User: The target is a DSBA-like thioredoxin domain-containing protein from Actinomycetes.

Target sequence: MDPEQSLVIYADFGSPACLAASARADALVAAGVRVDWRAIEPDPRLPVGGVRMSAAEREALERELEVVAGLLVPGEELPRSVPAFRPNARGPVAGYAEAYGAGVADDVRRLLFSAYWSRGLDIGSTEVLRRLLAGPVLRGHATSVPLSDFGLAVSPSRGPITMDAFRRIRDWSARWRSLNAAPLPLLVVDGSLPVAGETALRRLEKEMNRAGATPQPALPDPGRYPLVPDPPALPWASANGGPWRHAYMVGA

Starting minibinder sequence: SEERRRKKRELELRLVILIIFVGETIREIREKGRLSPEEREEFIDYLEHLEQATEELLREMKAHGDFSEEVLQIVRDLLREVRDEIRRLRRQ

Co-folded model of the target and the binder:
């Protein structure tokens, strides 16, 4: 087994197969395998506010979940039901890309899957993302990155993201498209042809066996991430004649 | 009404962040001086992202209806600044 071997996984937070891949990524990481998770917005045409699923759409997603459940190994499990709402994926992808740069990618990946699949939260909502993501960034790692100063909890789906996160999203999307925009999850293992969907899940099982990795439930106990309160109205805006004056005058 | 106030605070925060990111981006461009063709294209793409975010903010603030003309003019001025920088980079 070669712990230096890297696995690259392109994935969507709204996909049952990607949820299962996330559990397998956790098992592999715990066994010392490097896993590079790259978030994809597979349907950029979804409304910014997301959509409530029809009964037929929910049934289709439930059938996908059942197919994936048939690919599980002992020790793995998936949720029994699906959320009622399909969020816009831009926000979660942006939030994950910011977390990737802050060194908390794995924590945020798990949190976003849990928020959607276990808690039924609208992870496309800027308010939800602010409340979910600020805690891990502030408590976890390089808290001196600009993200914490300007609020990772700020509007990744409707407002600006950092240049570094913007570059990551672009690079991940471009690379996924260069691989024929294959169905997700898309797994790239060094020296092998890319594999997608159910085949990617089977390949991840094989890599777990090679690494001696212990299977994990797809939604482990998320723990308790304290939600950071929304920032108050900007105090310097009223005291200094407007936010543009403060930002330009203070510098950095 | 409470939901309306929350939305207003969100829009105000987005304005502050846009002002900061536009300013930081322009400062970085000026500090680097000469840009490679690849660097220039990346800055243009990012400035276009900031332009789109500023356009969306202006539209949402207008739809919300509880922003003074002074605030709306700040957003228009920011948008002009971003567009001017994009044009400057494209000439190089």
């Amino acid at each position: 087994m070669d712990p230096e071997q890297s696995l690259v996984i392109y994935a969507d937070f709204g996909s049952p197969a990607c949820l299962a891949a996330s559990a397998r990524a956790d098992a592999l990481v715990a066994a010392g395998v490097r896993v590079d998770w790259r978030a994809i917005e597979p349907d950029p045409r979804l409304p910014v506010g997301g959509v409530r699923m029809s009964a037929a759409e929910r049934e289709a997603l439930e059938r996908e979940l059942e197919v994936v459940a048939g690919l599980l190994v002992p020790g793995e499990e998936l949720p029994r039901s699906v959320p009622a709402f399909r969020p816009n994926a831009r926000g979660p992808v942006a939030g994950y890309a910011e977390a990737y740069g802050a060194g908390v990618a794995d924590d945020v990946r798990r949190l976003l899957f849990s928020a959607y699949w276990s808690r039924g939260l609208d992870i496309g909502s800027t308010e939800v993302l602010r409340r979910l993501l600020a805690g891990p960034v502030l408590r976890g790692h390089a808290t001196s990155v600009p993200l914490s100063d300007f609020g990772l909890a700020v509007s990744p789906s409707r407002g600006p993201i950092t240049m570094d996160a913007f570059r990551r999203i672009r690079d991940w999307s471009a690379r996924w498209r260069s691989l024929n925009a294959a169905p997700l999850p898309l797994l790239v293992v060094d020296g092998s042809l890319p594999v997608a969907g159910e085949t990617a899940l089977r390949r991840l099982e094989k890599e777990m066996n090679r690494a001696g990795a212990t299977p994990q439930p797809a939604l482990p106990d998320p723990g308790r991430y304290p939600l950071v309160p929304d920032p108050p109205a900007l105090p310097w805006a009223s005291a200094n004649g407007g936010p543009w004056r403060h930002a330009y005058m203070v510098g950095a | 009404s409470e939901e309306r106030r929350r939305k207003k605070r969100e829009l105000e925060l987005r304005l502050v962040i846009l002002i900061i990111f536009v300013g930081e981006t322009i400062r970085e461009i000026r500090e680097k001086g000469r840009l490679s063709p690849e660097e220039r294209e990346e800055f243009i793409d990012y400035l276009e992202h900031l332009e789109q975010a500023t356009e969306e903010l202006l539209r949402e603030m207008k739809a919300h209806g509880d922003f003074s003309e002074e605030v709306l003019q700040i957003v228009r001025d920011l948008l002009r600044e971003v567009r001017d920088e994009i044009r400057r980079l494209r000439r190089q």

Expert: All structures and effects on binding here come from computational prediction, so they are presumably reasonable guesses rather than measurements.

User: What does I19W+T25D+H49K do to the binder?

Expert: It is predicted to be severely damaging, so the starting design remains the template for further swaps. Originally, binder I19 rests against target W244, A247 and Y248, while binder H49 meets target P160, I161 and F166 and hydrogen-bonds to the I161 backbone. Binder T25 has no steady partner. The variant cannot be placed reliably, leaving its contacts unknown. Tryptophan may be too bulky, or lysine ill-suited to a nonpolar patch, but no swap can be singled out.

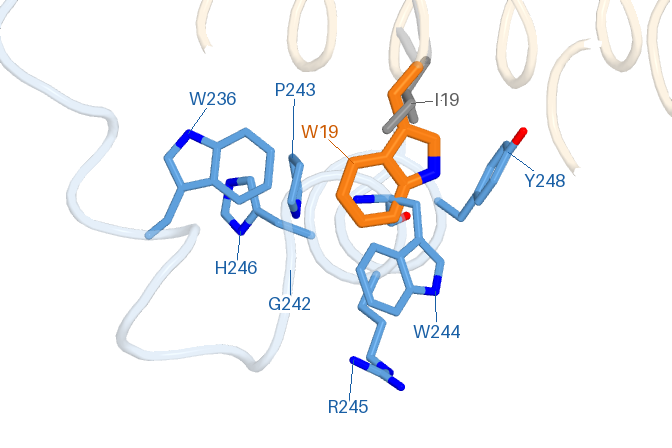
I19W is overlaid on the earlier design's pose near target W236, W244 and Y248, with the old side chain gray, the new one orange and target residues blue. Only one of the repeated predictions is pictured each time, with dashes for its possible hydrogen bonds; a bond that most other predictions lack is treated as absent in the text.

User: How does L13E+I17L fare?

Expert: It is predicted to improve binding and becomes the template. Binder L13 only grazes target P231 and L234, whereas E13 lies against L234 and forms a salt bridge with target R130. Binder L17 keeps isoleucine's contact with target P160, and binder E28 gains a salt bridge to target R167. Giving R130 an acidic partner is a plausible explanation, although the swaps are not separated.

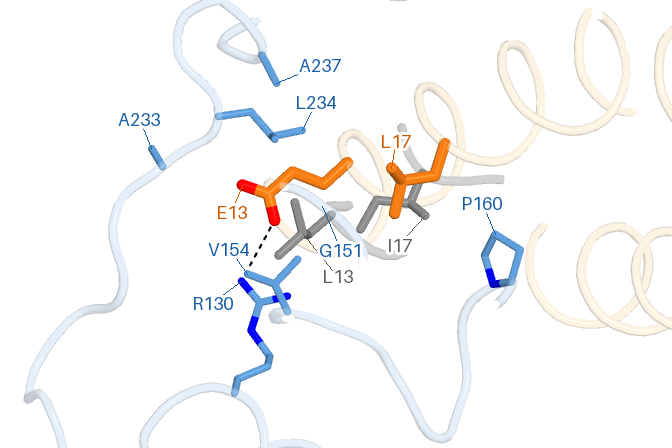
L13E and I17L are shown with target R130, P160 and L234.

User: What about S36T+L58I?

Expert: The pair is predicted to be tolerated, with no real gain, so the template stays. Neither binder position, 36 in a loop or 58 in helix 2, contacts the target steadily before or after. The pose does shift: binder R6 pairs with target E127, binder R9 approaches the like-charged target R130, and the bridge from binder E28 to target R167 disappears.

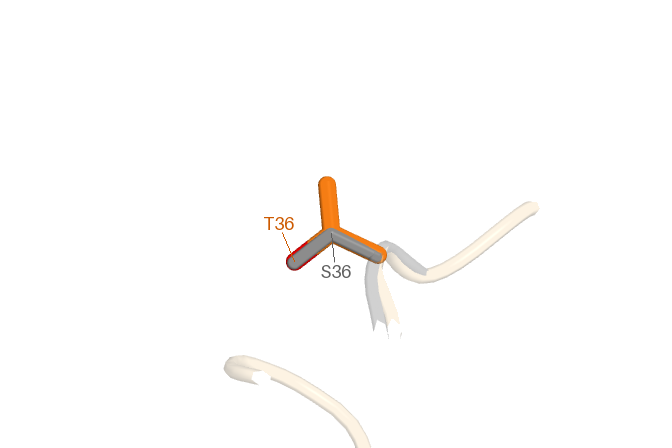
S36T is shown with the old binder overlaid on the new pose and no target residue near enough to draw.

User: And the round with E13I+I19T+E24D?

Expert: The modelled interaction gets weaker, and the swaps are dropped. In a shifted pose, binder I13 touches target P231 but gives up the R130 salt bridge and the L234 contact. Binder T19 keeps target W244 and finds M249, but loses A247 and Y248. Binder position 24 has no steady partner either way. Both the missing charge pair and the smaller, more polar side chain at 19 could contribute.

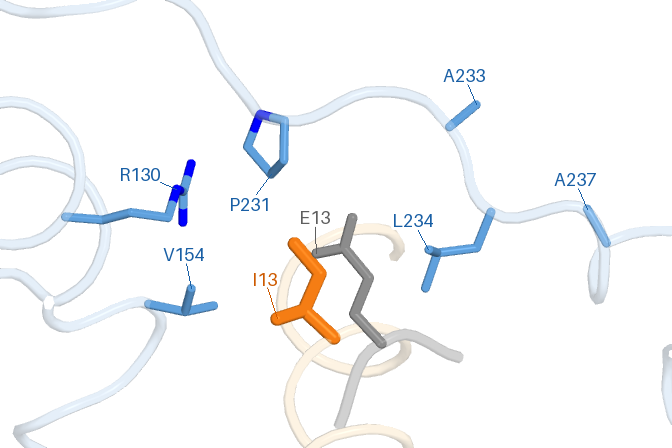
E13I is shown with target R130, P231 and L234.

User: What happens with K8Y+L17M?

Expert: It scores level with the template, which is kept. Binder position 8 stays clear of the target. The longer, flexible M17 reaches beyond target P160 to L152 and A153, and binder R14 gains a hydrogen bond to the target R158 backbone, while binder E28 loses its bridge to target R167. Extra contacts do not necessarily raise predicted affinity.

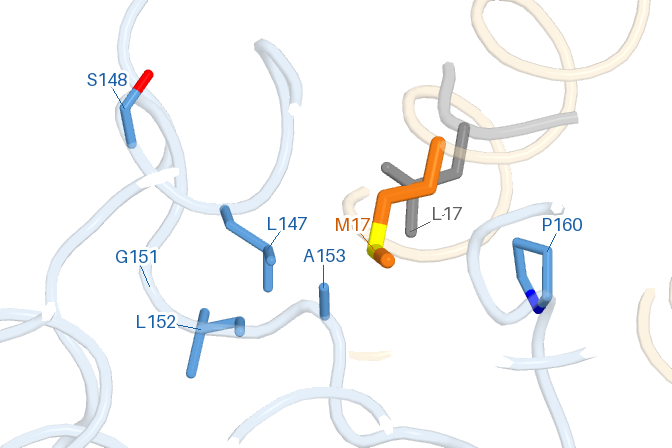
L17M is shown with target L152, A153 and P160.

User: How does H49Y+V71T compare?

Expert: This pair is predicted to stabilize the complex and is carried forward. Binder Y49, in helix 2, retains histidine's contacts with target P160, I161 and F166, including the hydrogen bond to the I161 backbone. In helix 3, binder T71 brushes target W236, where valine had no steady contact.

The larger ring may cover its nonpolar patch better, but the pose also moves, so the cause is uncertain. Binder V16 gains target L234, binder E24 meets target P146, and binder E42 bridges to target R170, while the salt bridges of binder R6 and E28 are lost.

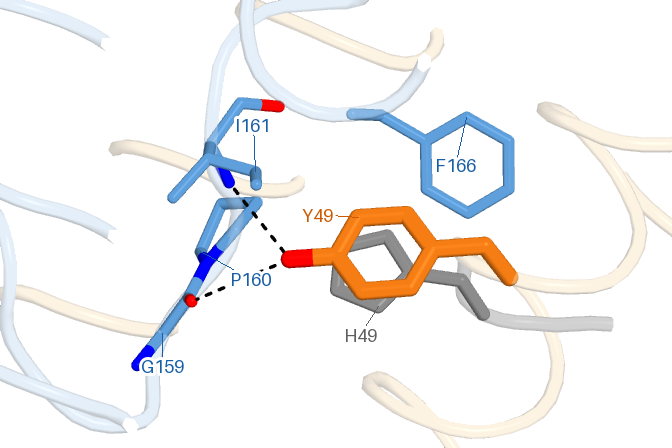
H49Y is shown with target P160, I161 and F166.

User: What is the effect of L18M+D45E?

Expert: The modelled interaction is essentially unchanged, and so is the template. Binder M18 sits against target P160, as leucine does. Binder E45 preserves aspartate's salt bridge to target R170 and also touches F166. Either acid seems able to reach the arginine.

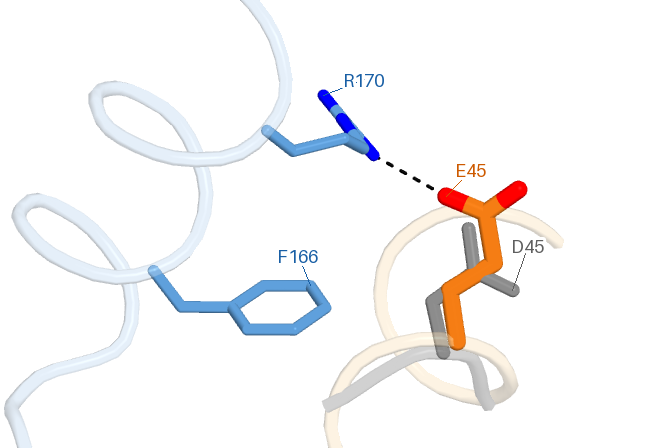
D45E is shown with target F166 and R170.

User: And I20L+E42D?

Expert: These swaps are predicted to be neutral and are not adopted. Binder I20 contacts target F150, W244 and Y248, whereas L20 keeps only W244 as the pose shifts. Binder D42, though shorter than glutamate, still bridges to target R167 and R170. That suggests charge matters more than length there.

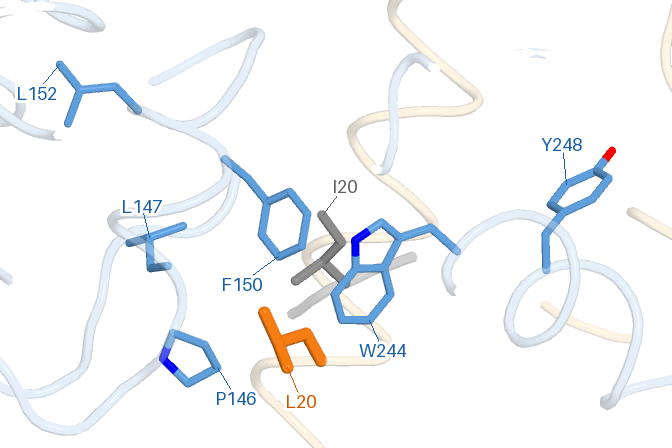
I20L is shown with target F150, W244 and Y248.

User: What comes of R14V+I19L?

Expert: It scores about the same as the template, which stays. Binder R14 lies against target R158, putting like charges together, while V14 removes that pairing and only skims target G159 and P160. Binder I19 contacts target Y248 and M249, but L19 just grazes Y248. Relief of repulsion might offset looser packing, or both effects may be small.

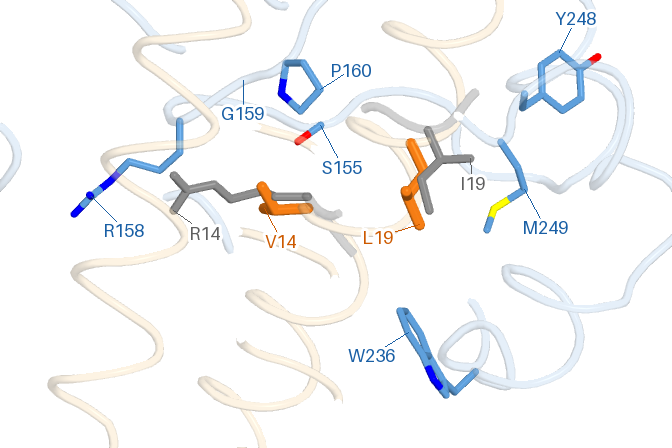
I19L and R14V are shown with target R158, P160, Y248 and M249.

User: How about R9A+L50A?

Expert: It is predicted to impair binding and is set aside. Binder A9 no longer places a positive charge near target R130, and binder A50 loses leucine's faint contact with target P160. Those changes hardly explain the result. Elsewhere, despite some new contacts, binder E42 loses its bridge to target R170, and binder Y46 its hydrogen bond to the target M163 backbone. Perhaps L50 helps hold helix 2 in position.

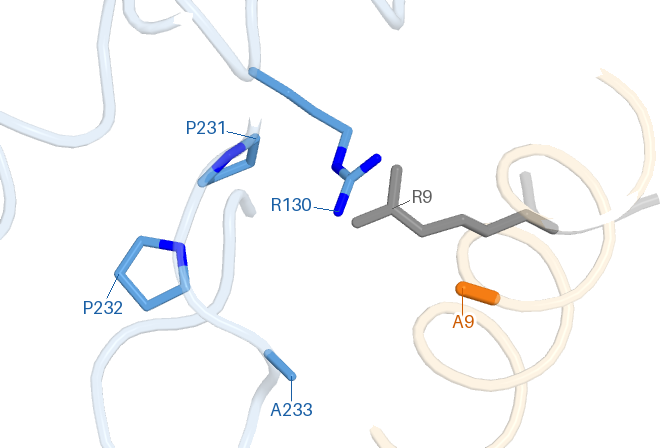
R9A is shown with target R130, P231 and A233.

User: What does F21Y+E42D+A53V do?

Expert: The combination is predicted to be advantageous and becomes the template. Binder Y21 keeps phenylalanine's contacts with target P160, I161 and T162 and trades L147 for P146, which binder E24 no longer touches. Binder D42 maintains the bridges to target R167 and R170. Binder V53 reaches target G159 and P160, where alanine has no steady contact.

Valine plausibly fills a gap beside this loop, since glycine leaves room for close approach. E42D was part of a neutral pair earlier, which points toward the other swaps without distinguishing between them.

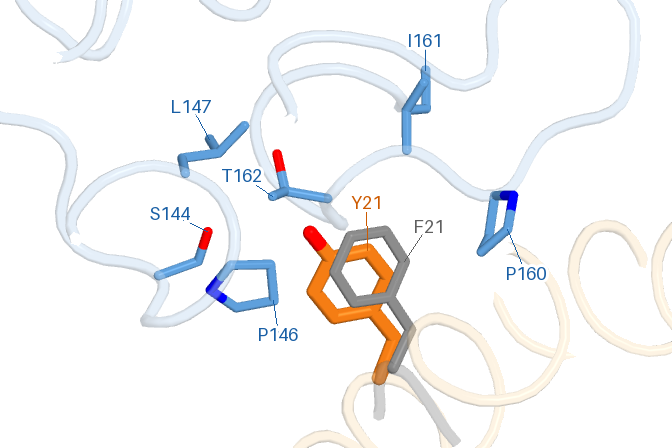
F21Y is shown with target P146, L147, P160, I161 and T162.

User: And L18A+F43L?

Expert: Both together are predicted to be tolerated, without displacing the template. Binder A18 retains only a light touch on target P160, where leucine makes fuller contact. Binder L43 meets target M163 just as phenylalanine does. Neither position appears to need its original bulk.

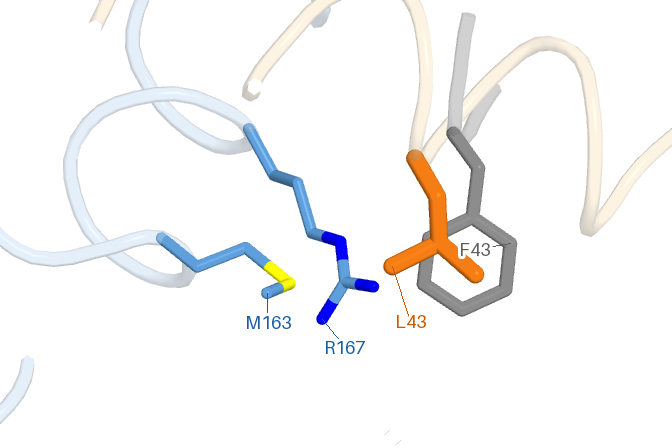
F43L is shown with target M163 and R167.

User: What happens in the round with E10P+R14Q?

Expert: Predicted binding holds steady, and the template is retained. Binder P10 loses glutamate's marginal contacts with target T126 and R158. Binder Q14 leaves target R158, hydrogen-bonds to the G159 backbone and lies against P160. Proline can disturb a helix and might mask a benefit, but the valine variant also removed this arginine without a gain.

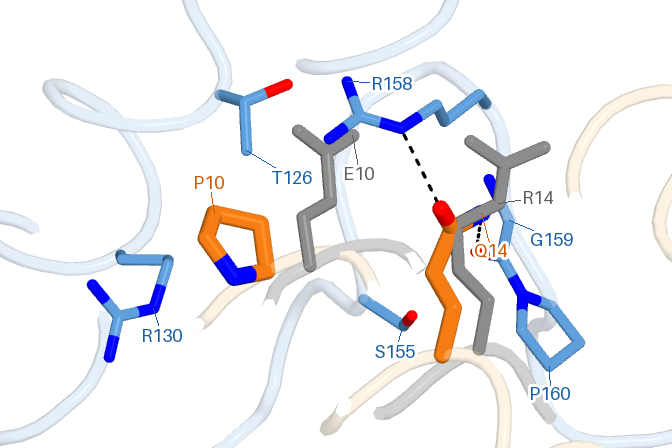
R14Q and E10P are shown with target T126, R158, G159 and P160.

User: How does R6W+Y21T+E60D turn out?

Expert: It is predicted to destabilize the complex, so it is not kept. Binder R6 grazes target E127, and W6 adds only glancing contacts with R130 and D230. Binder D60 preserves glutamate's salt bridge to target R158. The clearest change is at binder position 21, where threonine keeps target P160 but loses P146, I161 and T162. Removing the broad ring is the likeliest cause, though it is not tested alone.

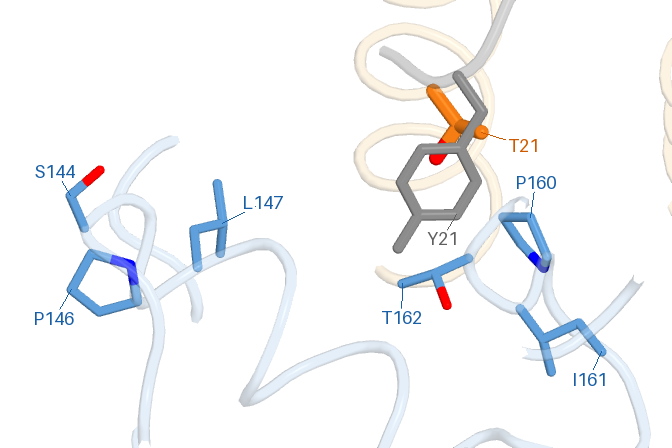
Y21T is shown with target P146, P160, I161 and T162.

User: What about E12V+L15I?

Expert: The modelled interaction gets neither stronger nor weaker, so the template stands. Binder V12 reaches target W236, where glutamate has no steady partner, and binder position 15 remains without one. Meanwhile binder I19 loses target M249, possibly cancelling the new contact.

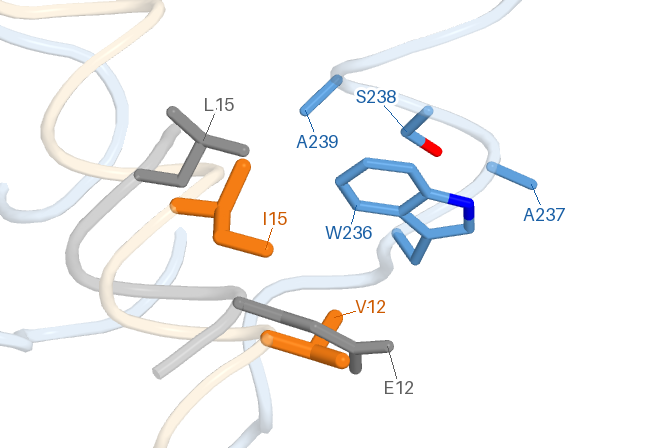
E12V and L15I are shown with target W236 and A237.

User: Which design is best overall?

Expert: The one carrying L13E+I17L+F21Y+E42D+H49Y+A53V+V71T. It scores far above the starting design, and its interface is predicted with confidence.

Final sequence: SEERRRKKRELEERLVLLIIYVGETIREIREKGRLSPEEREDFIDYLEYLEQVTEELLREMKAHGDFSEETLQIVRDLLREVRDEIRRLRRQ

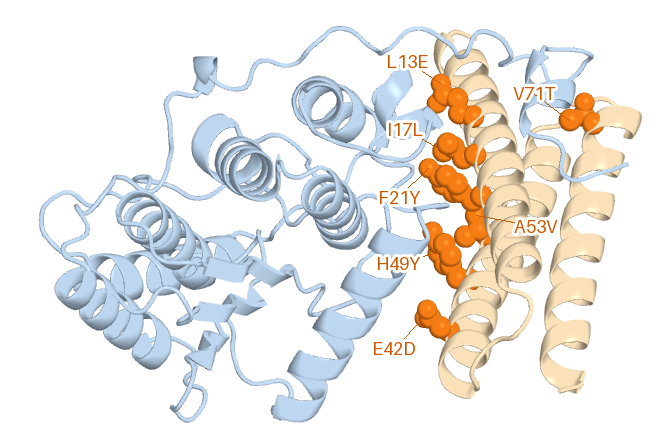
The whole final complex is shown with the target pale blue, the binder pale orange and the side chains that differ from the start as orange spheres.

User: What does this target want from a binder?

Expert: The predictions favor nonpolar and aromatic cover around the target's G159 to T162 loop and neighboring M163 and F166. Binder Y21, Y46 and Y49 supply broad rings, the latter two also hydrogen-bonding to the target backbone, while L17 and V53 close in on target P160. On another patch, binder V16, I19 and I20 offer medium-sized aliphatic side chains to target L234, W236, W244, Y248 and M249.

Around these patches, the predictions favor acids facing the target's arginines: binder E13 for R130, D42 for R167 and R170, D45 for R170, and E56 and E60 for R158. Either acid appears acceptable at binder positions 42 and 45, and positions 14, 18 and 43 allow some variety.

They argue against losing the acid at binder 13, shrinking the ring at 21, placing tryptophan or threonine at 19 or lysine at 49, and trimming 9 and 50 to alanine. Each of those swaps comes bundled with others, so these cautions remain inferences.